# Substitutions in a minibinder against a BFN domain-containing protein

A phenylalanine on a helix near the target's C-terminus lay among side chains from both helices of the starting 76-residue minibinder. The target was a BFN domain-containing protein from Actinomycetota. All structures and binding effects described here were computed rather than measured, and may be mistaken.

Target sequence: MTNRIPAELEGIRVEVPSNIPVMLIRETGGERRVIPIYIGESEASAISVALSGVVPDRPLTHDLLLNIVSDLGGEVSTVEITEVREHTYFANLHISVKGSEQVISLRPSDAIALAVRADVPIFVDSALLDKVGKASVGVEETDEEEILDDFREFINSINPEDFQG

Starting binder sequence: SEIEELIKQAEELLKMVSEALERVEEELEELIESSDDGSFPDSAVDEMPRLYAMMFRLMGARELLRFALRILKRRQ

Backbone model:
Amino acid sequence: MTNRIPAELEGIRVEVPSNIPVMLIRETGGERRVIPIYIGESEASAISVALSGVVPDRPLTHDLLLNIVSDLGGEVSTVEITEVREHTYFANLHISVKGSEQVISLRPSDAIALAVRADVPIFVDSALLDKVGKASVGVEETDEEEILDDFREFINSINPEDFQG
Amino acid sequence: SEIEELIKQAEELLKMVSEALERVEEELEELIESSDDGSFPDSAVDEMPRLYAMMFRLMGARELLRFALRILKRRQ
């Protein structure tokens, strides 16, 4: 039997040279281990909007999802990042409906966006933390030649007028 | 030398990218502040996600340039 460990969204970083956003989920106590989860640009943007606290009159997708849950008589209670299979991470959304718990599987990025929006606890499965948790997030061992190749490609593709507005 | 020229280009681009990132961050702050005082235009619903996407792209470019500069200066 695995236990769930309290965690928090530490932030989103961008991995170089791939330029892929990385969501950092950190255990709040104990060893303070972190799980880096690669996400898409649109997912990173959605989480950032949630963190900003802005609630527009016309709901964005995650606001709409919470509205739908609420209109159907439910309430989000927690989210949990549960496992990884072949580099794909899985999460669960826990919803209370009339005292009964419902569990919906979803992407970790959506779970986090909803959890931030609903201000509910985030958990990570203890077995997952044991398997992939890290003491620190280091972007190391990136091939220097790969970095320089990407840099050369970047400067050759840039029009100086792109930055002068 | 070729390395010196690349360093000069990287430093110039890093400055430009950093300034662009500052402008995007300021624009996001302005949108957030207008929401706090009840003046949030409907056009901002689409604008904020696009600004955050641009912010992440600029952050990636900045980190690439920082790594490239570190490598180039070490090899100089």

That phenylalanine was the target's Phe151. Every substitution was made in the binder, and each step was compared with the working design, the best up to that point.

## 1. D46W and G60L

The pair D46W and G60L scored far below the starting design, and no reliable pose emerged. In helix 2, Asp46 had formed a salt bridge with target Arg58, while Gly60 had grazed target Val14, Val16 and Asn19. Lost charge pairing or crowding at the glycine could have been responsible.

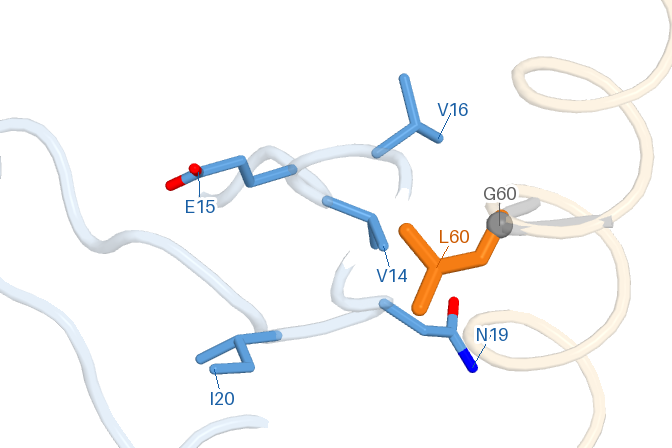
G60L overlaid on the earlier pose near target Val14, Val16 and Asn19, with the old side chain gray, the new one orange and target residues blue. In every panel, a dashed line is a polar contact in that particular model; the description keeps to bonds found in a majority of the models.

## 2. S35R and I71V

Predicted binding was weaker with S35R and I71V. The loop serine had touched target Val54, but arginine found no steady partner. In helix 2, the shorter Val71 kept target Glu144 and Leu148 but no longer reached Ile147. Binder Phe56 also lost target Val14.

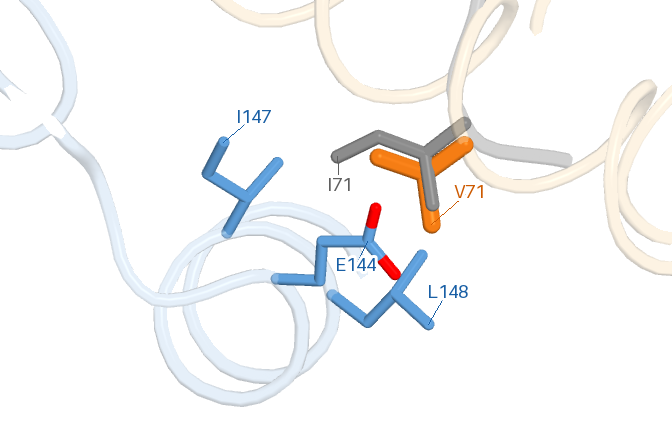
I71V beside target Glu144, Ile147 and Leu148.

## 3. L6F and A68R

The calculation strongly disfavored L6F with A68R, yielding no trustworthy pose. Leu6 in helix 1 and Ala68 in helix 2 had both rested against target Phe151. Larger side chains, one of them charged, may not have fitted around that ring.

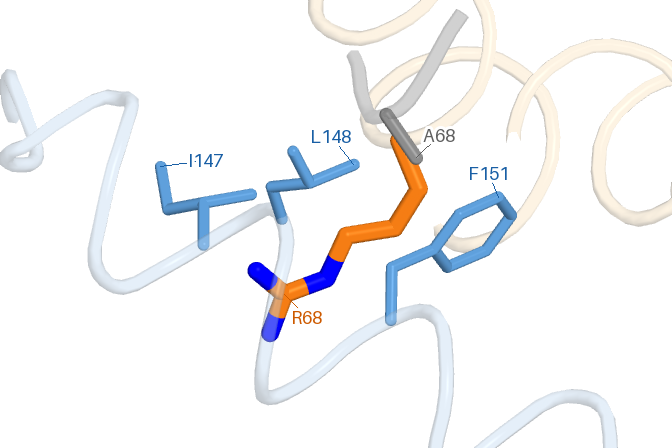
A68R near target Ile147, Leu148 and Phe151.

## 4. A10G and L65I

A10G with L65I scored above the starting design and became the working design. Gly10 only brushed target Phe151, which alanine had packed against, while Ile65 retained leucine's contacts with target Phe151 and Phe154. The contacts did not explain the gain.

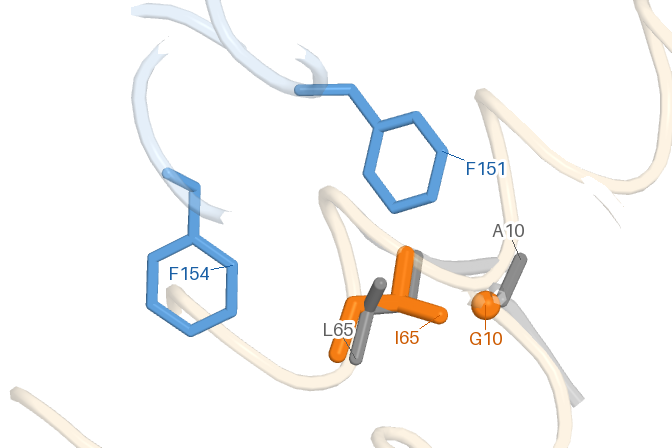
L65I and A10G beside target Phe151 and Phe154.

## 5. M16N and F40V

M16N and F40V left predicted binding essentially unchanged and were not kept. Asn16 held target Phe163 but lost Pro160, and Val40 gave up phenylalanine's contacts with target Val54 and Pro56. These nonpolar contacts appeared dispensable in this design.

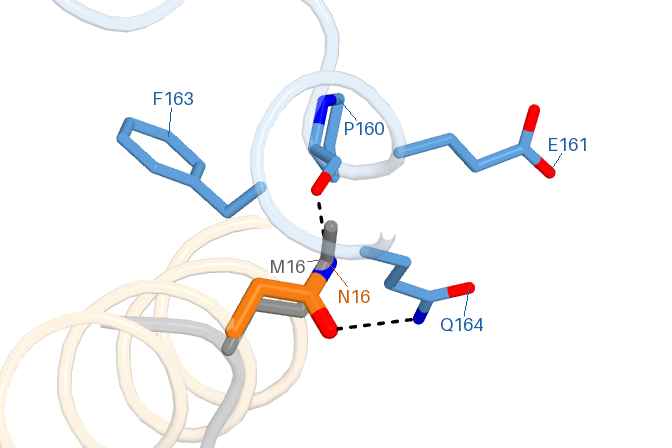
M16N near target Pro160 and Phe163.

## 6. L6I and F67Y

With L6I and F67Y, the variant scored below the working design. Ile6 still met target Phe151 but lost Arg152, as did the salt bridge from binder Glu2. Tyr67 kept target Ile147 and added Val139. The losses along helix 1 may have outweighed that addition.

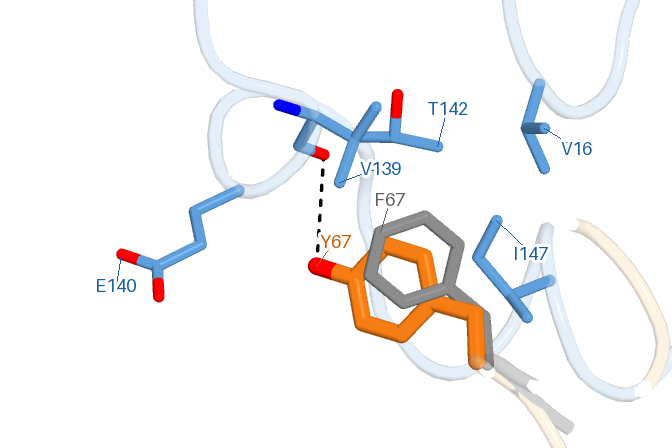
F67Y near target Val139 and Ile147.

## 7. M48L and F67R

The calculation was indifferent to M48L with F67R, so neither was retained. Leu48 added target Val49 to methionine's contact with Val54, and Arg67 reached target Val16 as well as Ile147. Arginine's long aliphatic stem could apparently stand in for the ring.

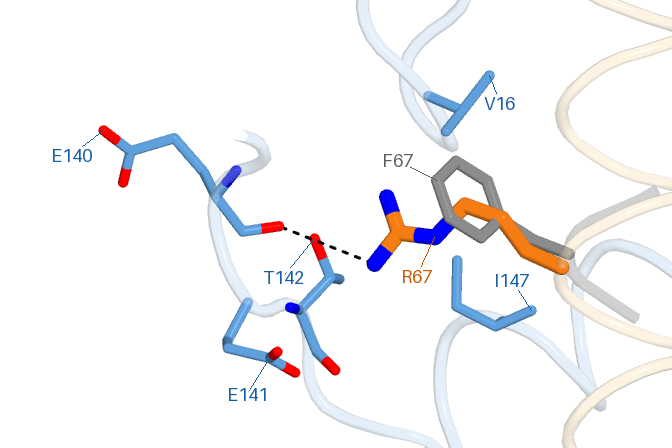
F67R near target Val16 and Ile147.

## 8. P49I and F67R

Predicted binding grew stronger with P49I and F67R, and both were carried forward. Arg67 again spanned target Val16 and Ile147. Pro49 had contacted target Val49 and hydrogen-bonded through its backbone to Ser45, whereas isoleucine only skimmed them.

In the binder loop, Ser39 and the Phe40 backbone gained hydrogen bonds to target Asp57, although Phe40 left Pro56. Removing the rigid proline may have let the loop settle, consistent with the neutral result of F67R in step 7, but neither substitution was tested alone.

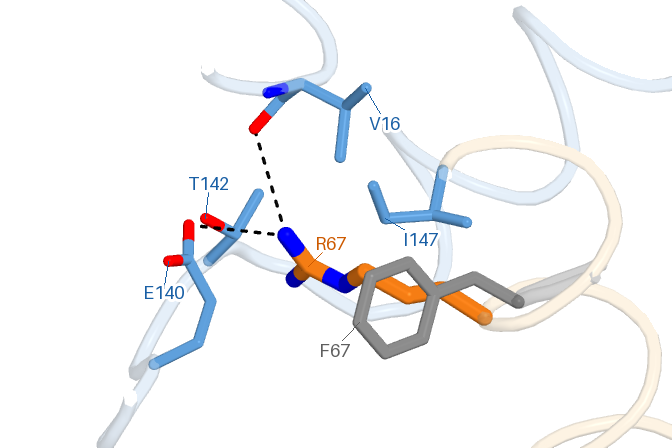
F67R among target Val16, Thr142 and Ile147.

## 9. F40M and I49L

F40M with I49L scored level with the working design and was set aside. Met40 preserved the contact with target Val54 and the backbone bonds to Asp57, adding a backbone bond to Val55. Leu49 lay more firmly against target Ser45 and Val49, without evident benefit.

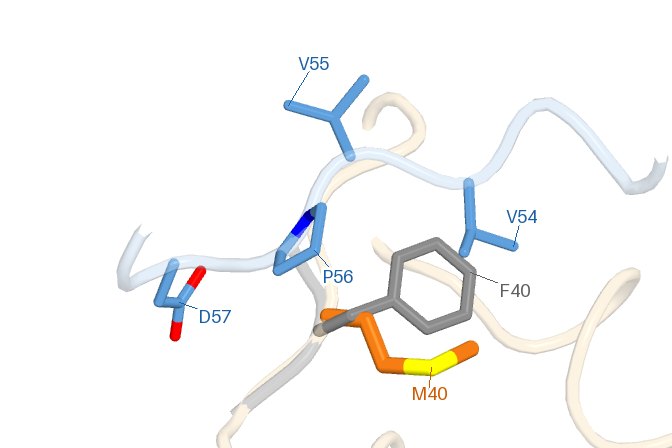
F40M beside target Val54, Val55 and Asp57.

## 10. R67F and A68W

Predicted binding was much weaker after R67F and A68W. Phe67 kept target Ile147 but lost Val16. Trp68 spread beyond alanine's sole partner, target Phe151, to Ile147, Asp150 and Phe154, and hydrogen-bonded to the Ile147 backbone. However, binder Gln9, Glu63 and Leu64 lost target Ile155, Val16 and Asp150, respectively. The bulky indole probably displaced its neighbors, though the reversal at 67 may have contributed.

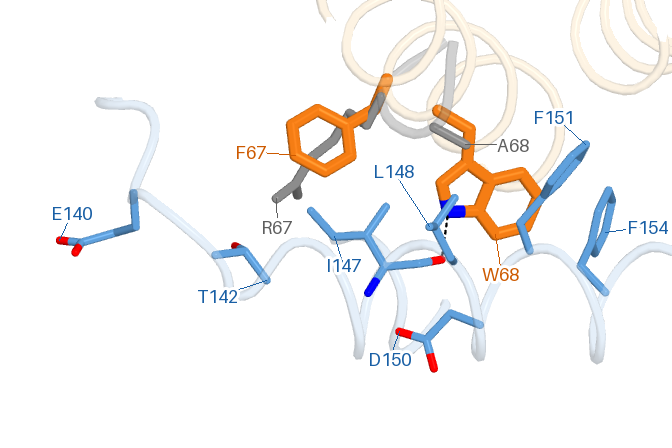
A68W and R67F near target Ile147, Asp150, Phe151 and Phe154.

## 11. R50K and L64A

R50K with L64A was disfavored by the calculation. Neither residue at 50 engaged the target steadily. Leu64 had fitted among target Ile147, Asp150, Phe151 and Phe154, while alanine merely grazed Val16. Binder Leu6 and Ala61 also lost target Phe151 and Phe154, respectively, suggesting that the leucine had supported the surrounding hydrophobic packing.

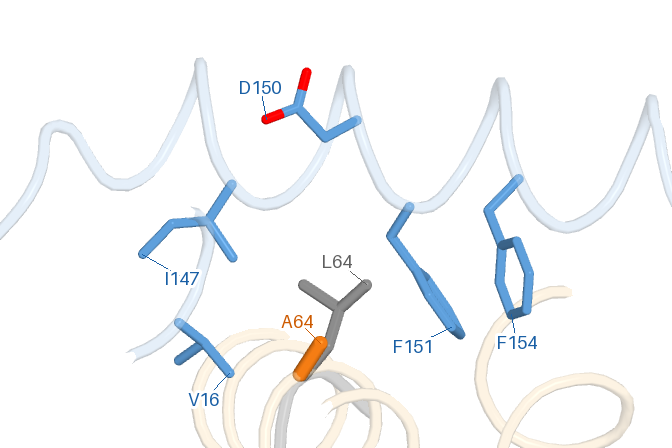
L64A near target Ile147, Asp150, Phe151 and Phe154.

## 12. Y52H and E63L

The substitutions Y52H and E63L scored below the working design. Both helix 2 positions kept their target partners, Ser48 and Val49 for His52 and Val16 for Leu63. Binder Asp42 and Leu64 even gained target Arg58 and Val16, respectively, so the contacts left the decline unexplained.

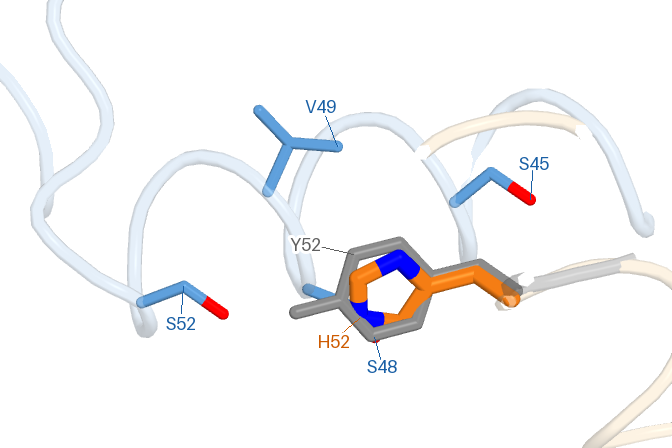
Y52H beside target Ser48 and Val49.

## 13. M54F and A61Y

The calculation favored M54F with A61Y, and this variant became the working design. Met54 had lacked a steady partner, but phenylalanine lay against the target's C-terminal Asp162, Phe163, Gln164 and Gly165. Tyr61 kept target Phe154 and extended to Ile158. Both rings plausibly covered nonpolar surface that helix 2 had left unused.

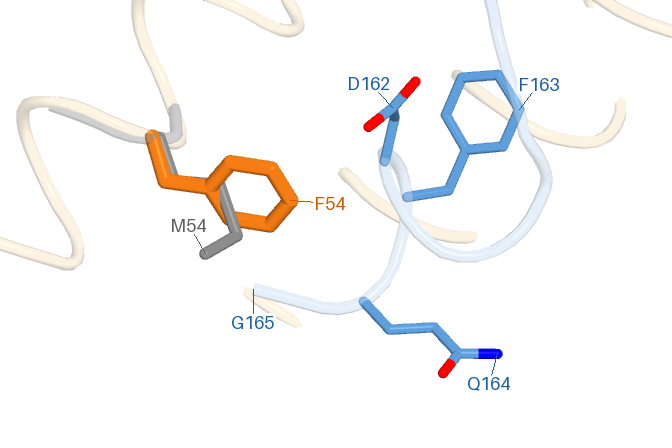
M54F beside target Asp162, Phe163, Gln164 and Gly165.

## 14. F40T and E63F

F40T and E63F together scored far below the working design. Thr40 kept the loop's contacts and added hydrogen bonds to the backbone of target Val55. Phe63 moved from glutamate's partner, target Val16, to Val139, while binder Met59 and Arg67 lost target Val14 and Val16. Since position 40 had tolerated other replacements, disruption by the ring at 63 seemed the likelier cause.

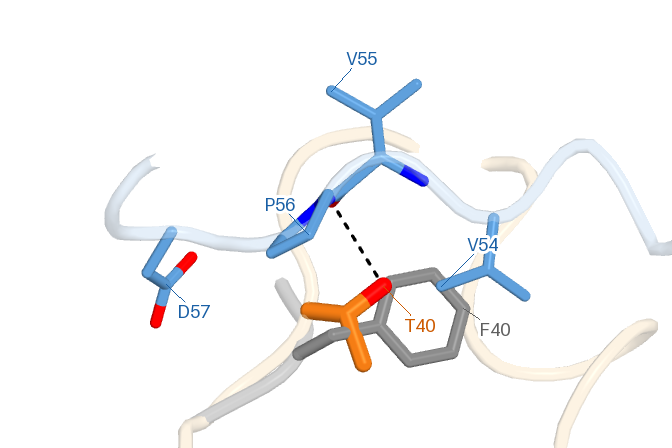
F40T beside target Val54, Val55 and Asp57.

## 15. K8R and Y52F

Little changed in predicted binding with K8R and Y52F, and the working design stood. Position 8 in helix 1 had no steady target contact either way. Phe52 retained target Ser48 and Val49 but lost Ser45, suggesting that the tyrosine hydroxyl mattered little.

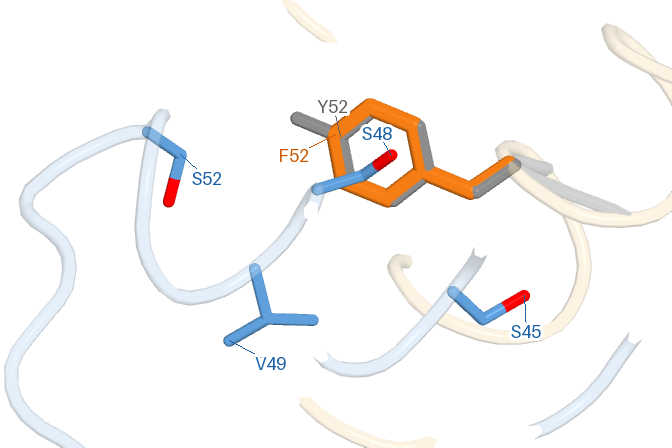
Y52F near target Ser45, Ser48 and Val49.

## 16. L64Y and R67N

L64Y with R67N was heavily disfavored by the calculation. Tyr64 kept target Phe151 and Phe154, reached Val16 and hydrogen-bonded to the Asp150 backbone. The short Asn67 scarcely reached target Ile147, losing arginine's contact with Val16 and hydrogen bond to Thr142. Binder Leu6 also left target Phe151. Crowding at 64, lost reach at 67, or both could have explained the drop.

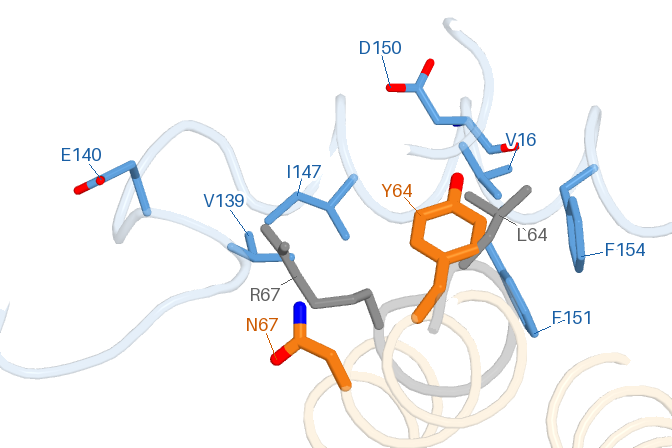
L64Y and R67N near target Val16, Ile147, Asp150, Phe151 and Phe154.

## What the predictions favored

The best design came from step 13. It carried A10G, P49I, M54F, A61Y, L65I and F67R, and scored far above the start with a confidently modelled interface.

Final binder sequence: SEIEELIKQGEELLKMVSEALERVEEELEELIESSDDGSFPDSAVDEMIRLYAFMFRLMGYRELIRRALRILKRRQ

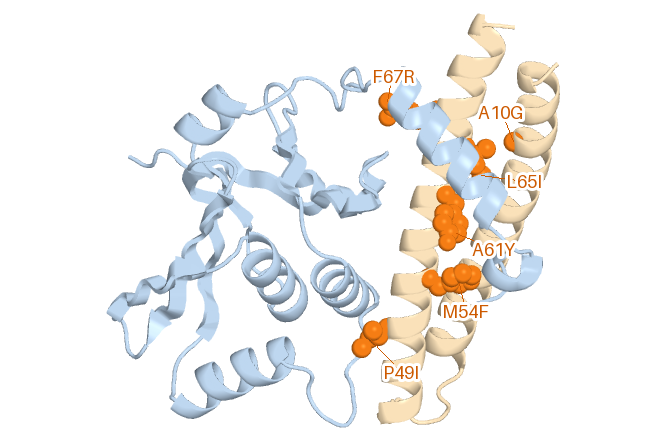
The final complex, with the target pale blue, the binder pale orange and side chains differing from the start as orange spheres.

Because substitutions came in pairs, the preferences at single positions remained inferences. The predictions favored aliphatic binder residues around target Ile147, Phe151 and Phe154: leucine at 6 and 64, isoleucine at 65 and 71, and a small alanine at 68. They favored aromatic rings at 54 and 61 toward the target's C-terminus, tyrosine or phenylalanine at 52, and a long arginine at 67. Backbone bonding to target Asp57 persisted with several side chains at 40, while binder Glu2, Asp42, Arg74 and Arg75 supplied flanking salt bridges.

The changes to avoid, by these predictions, were added bulk at 60, 63, 64 or 68 and shortened side chains at 64, 67 or 71. Large residues fared best where they reached unused target surface, and poorly where the interface was already filled.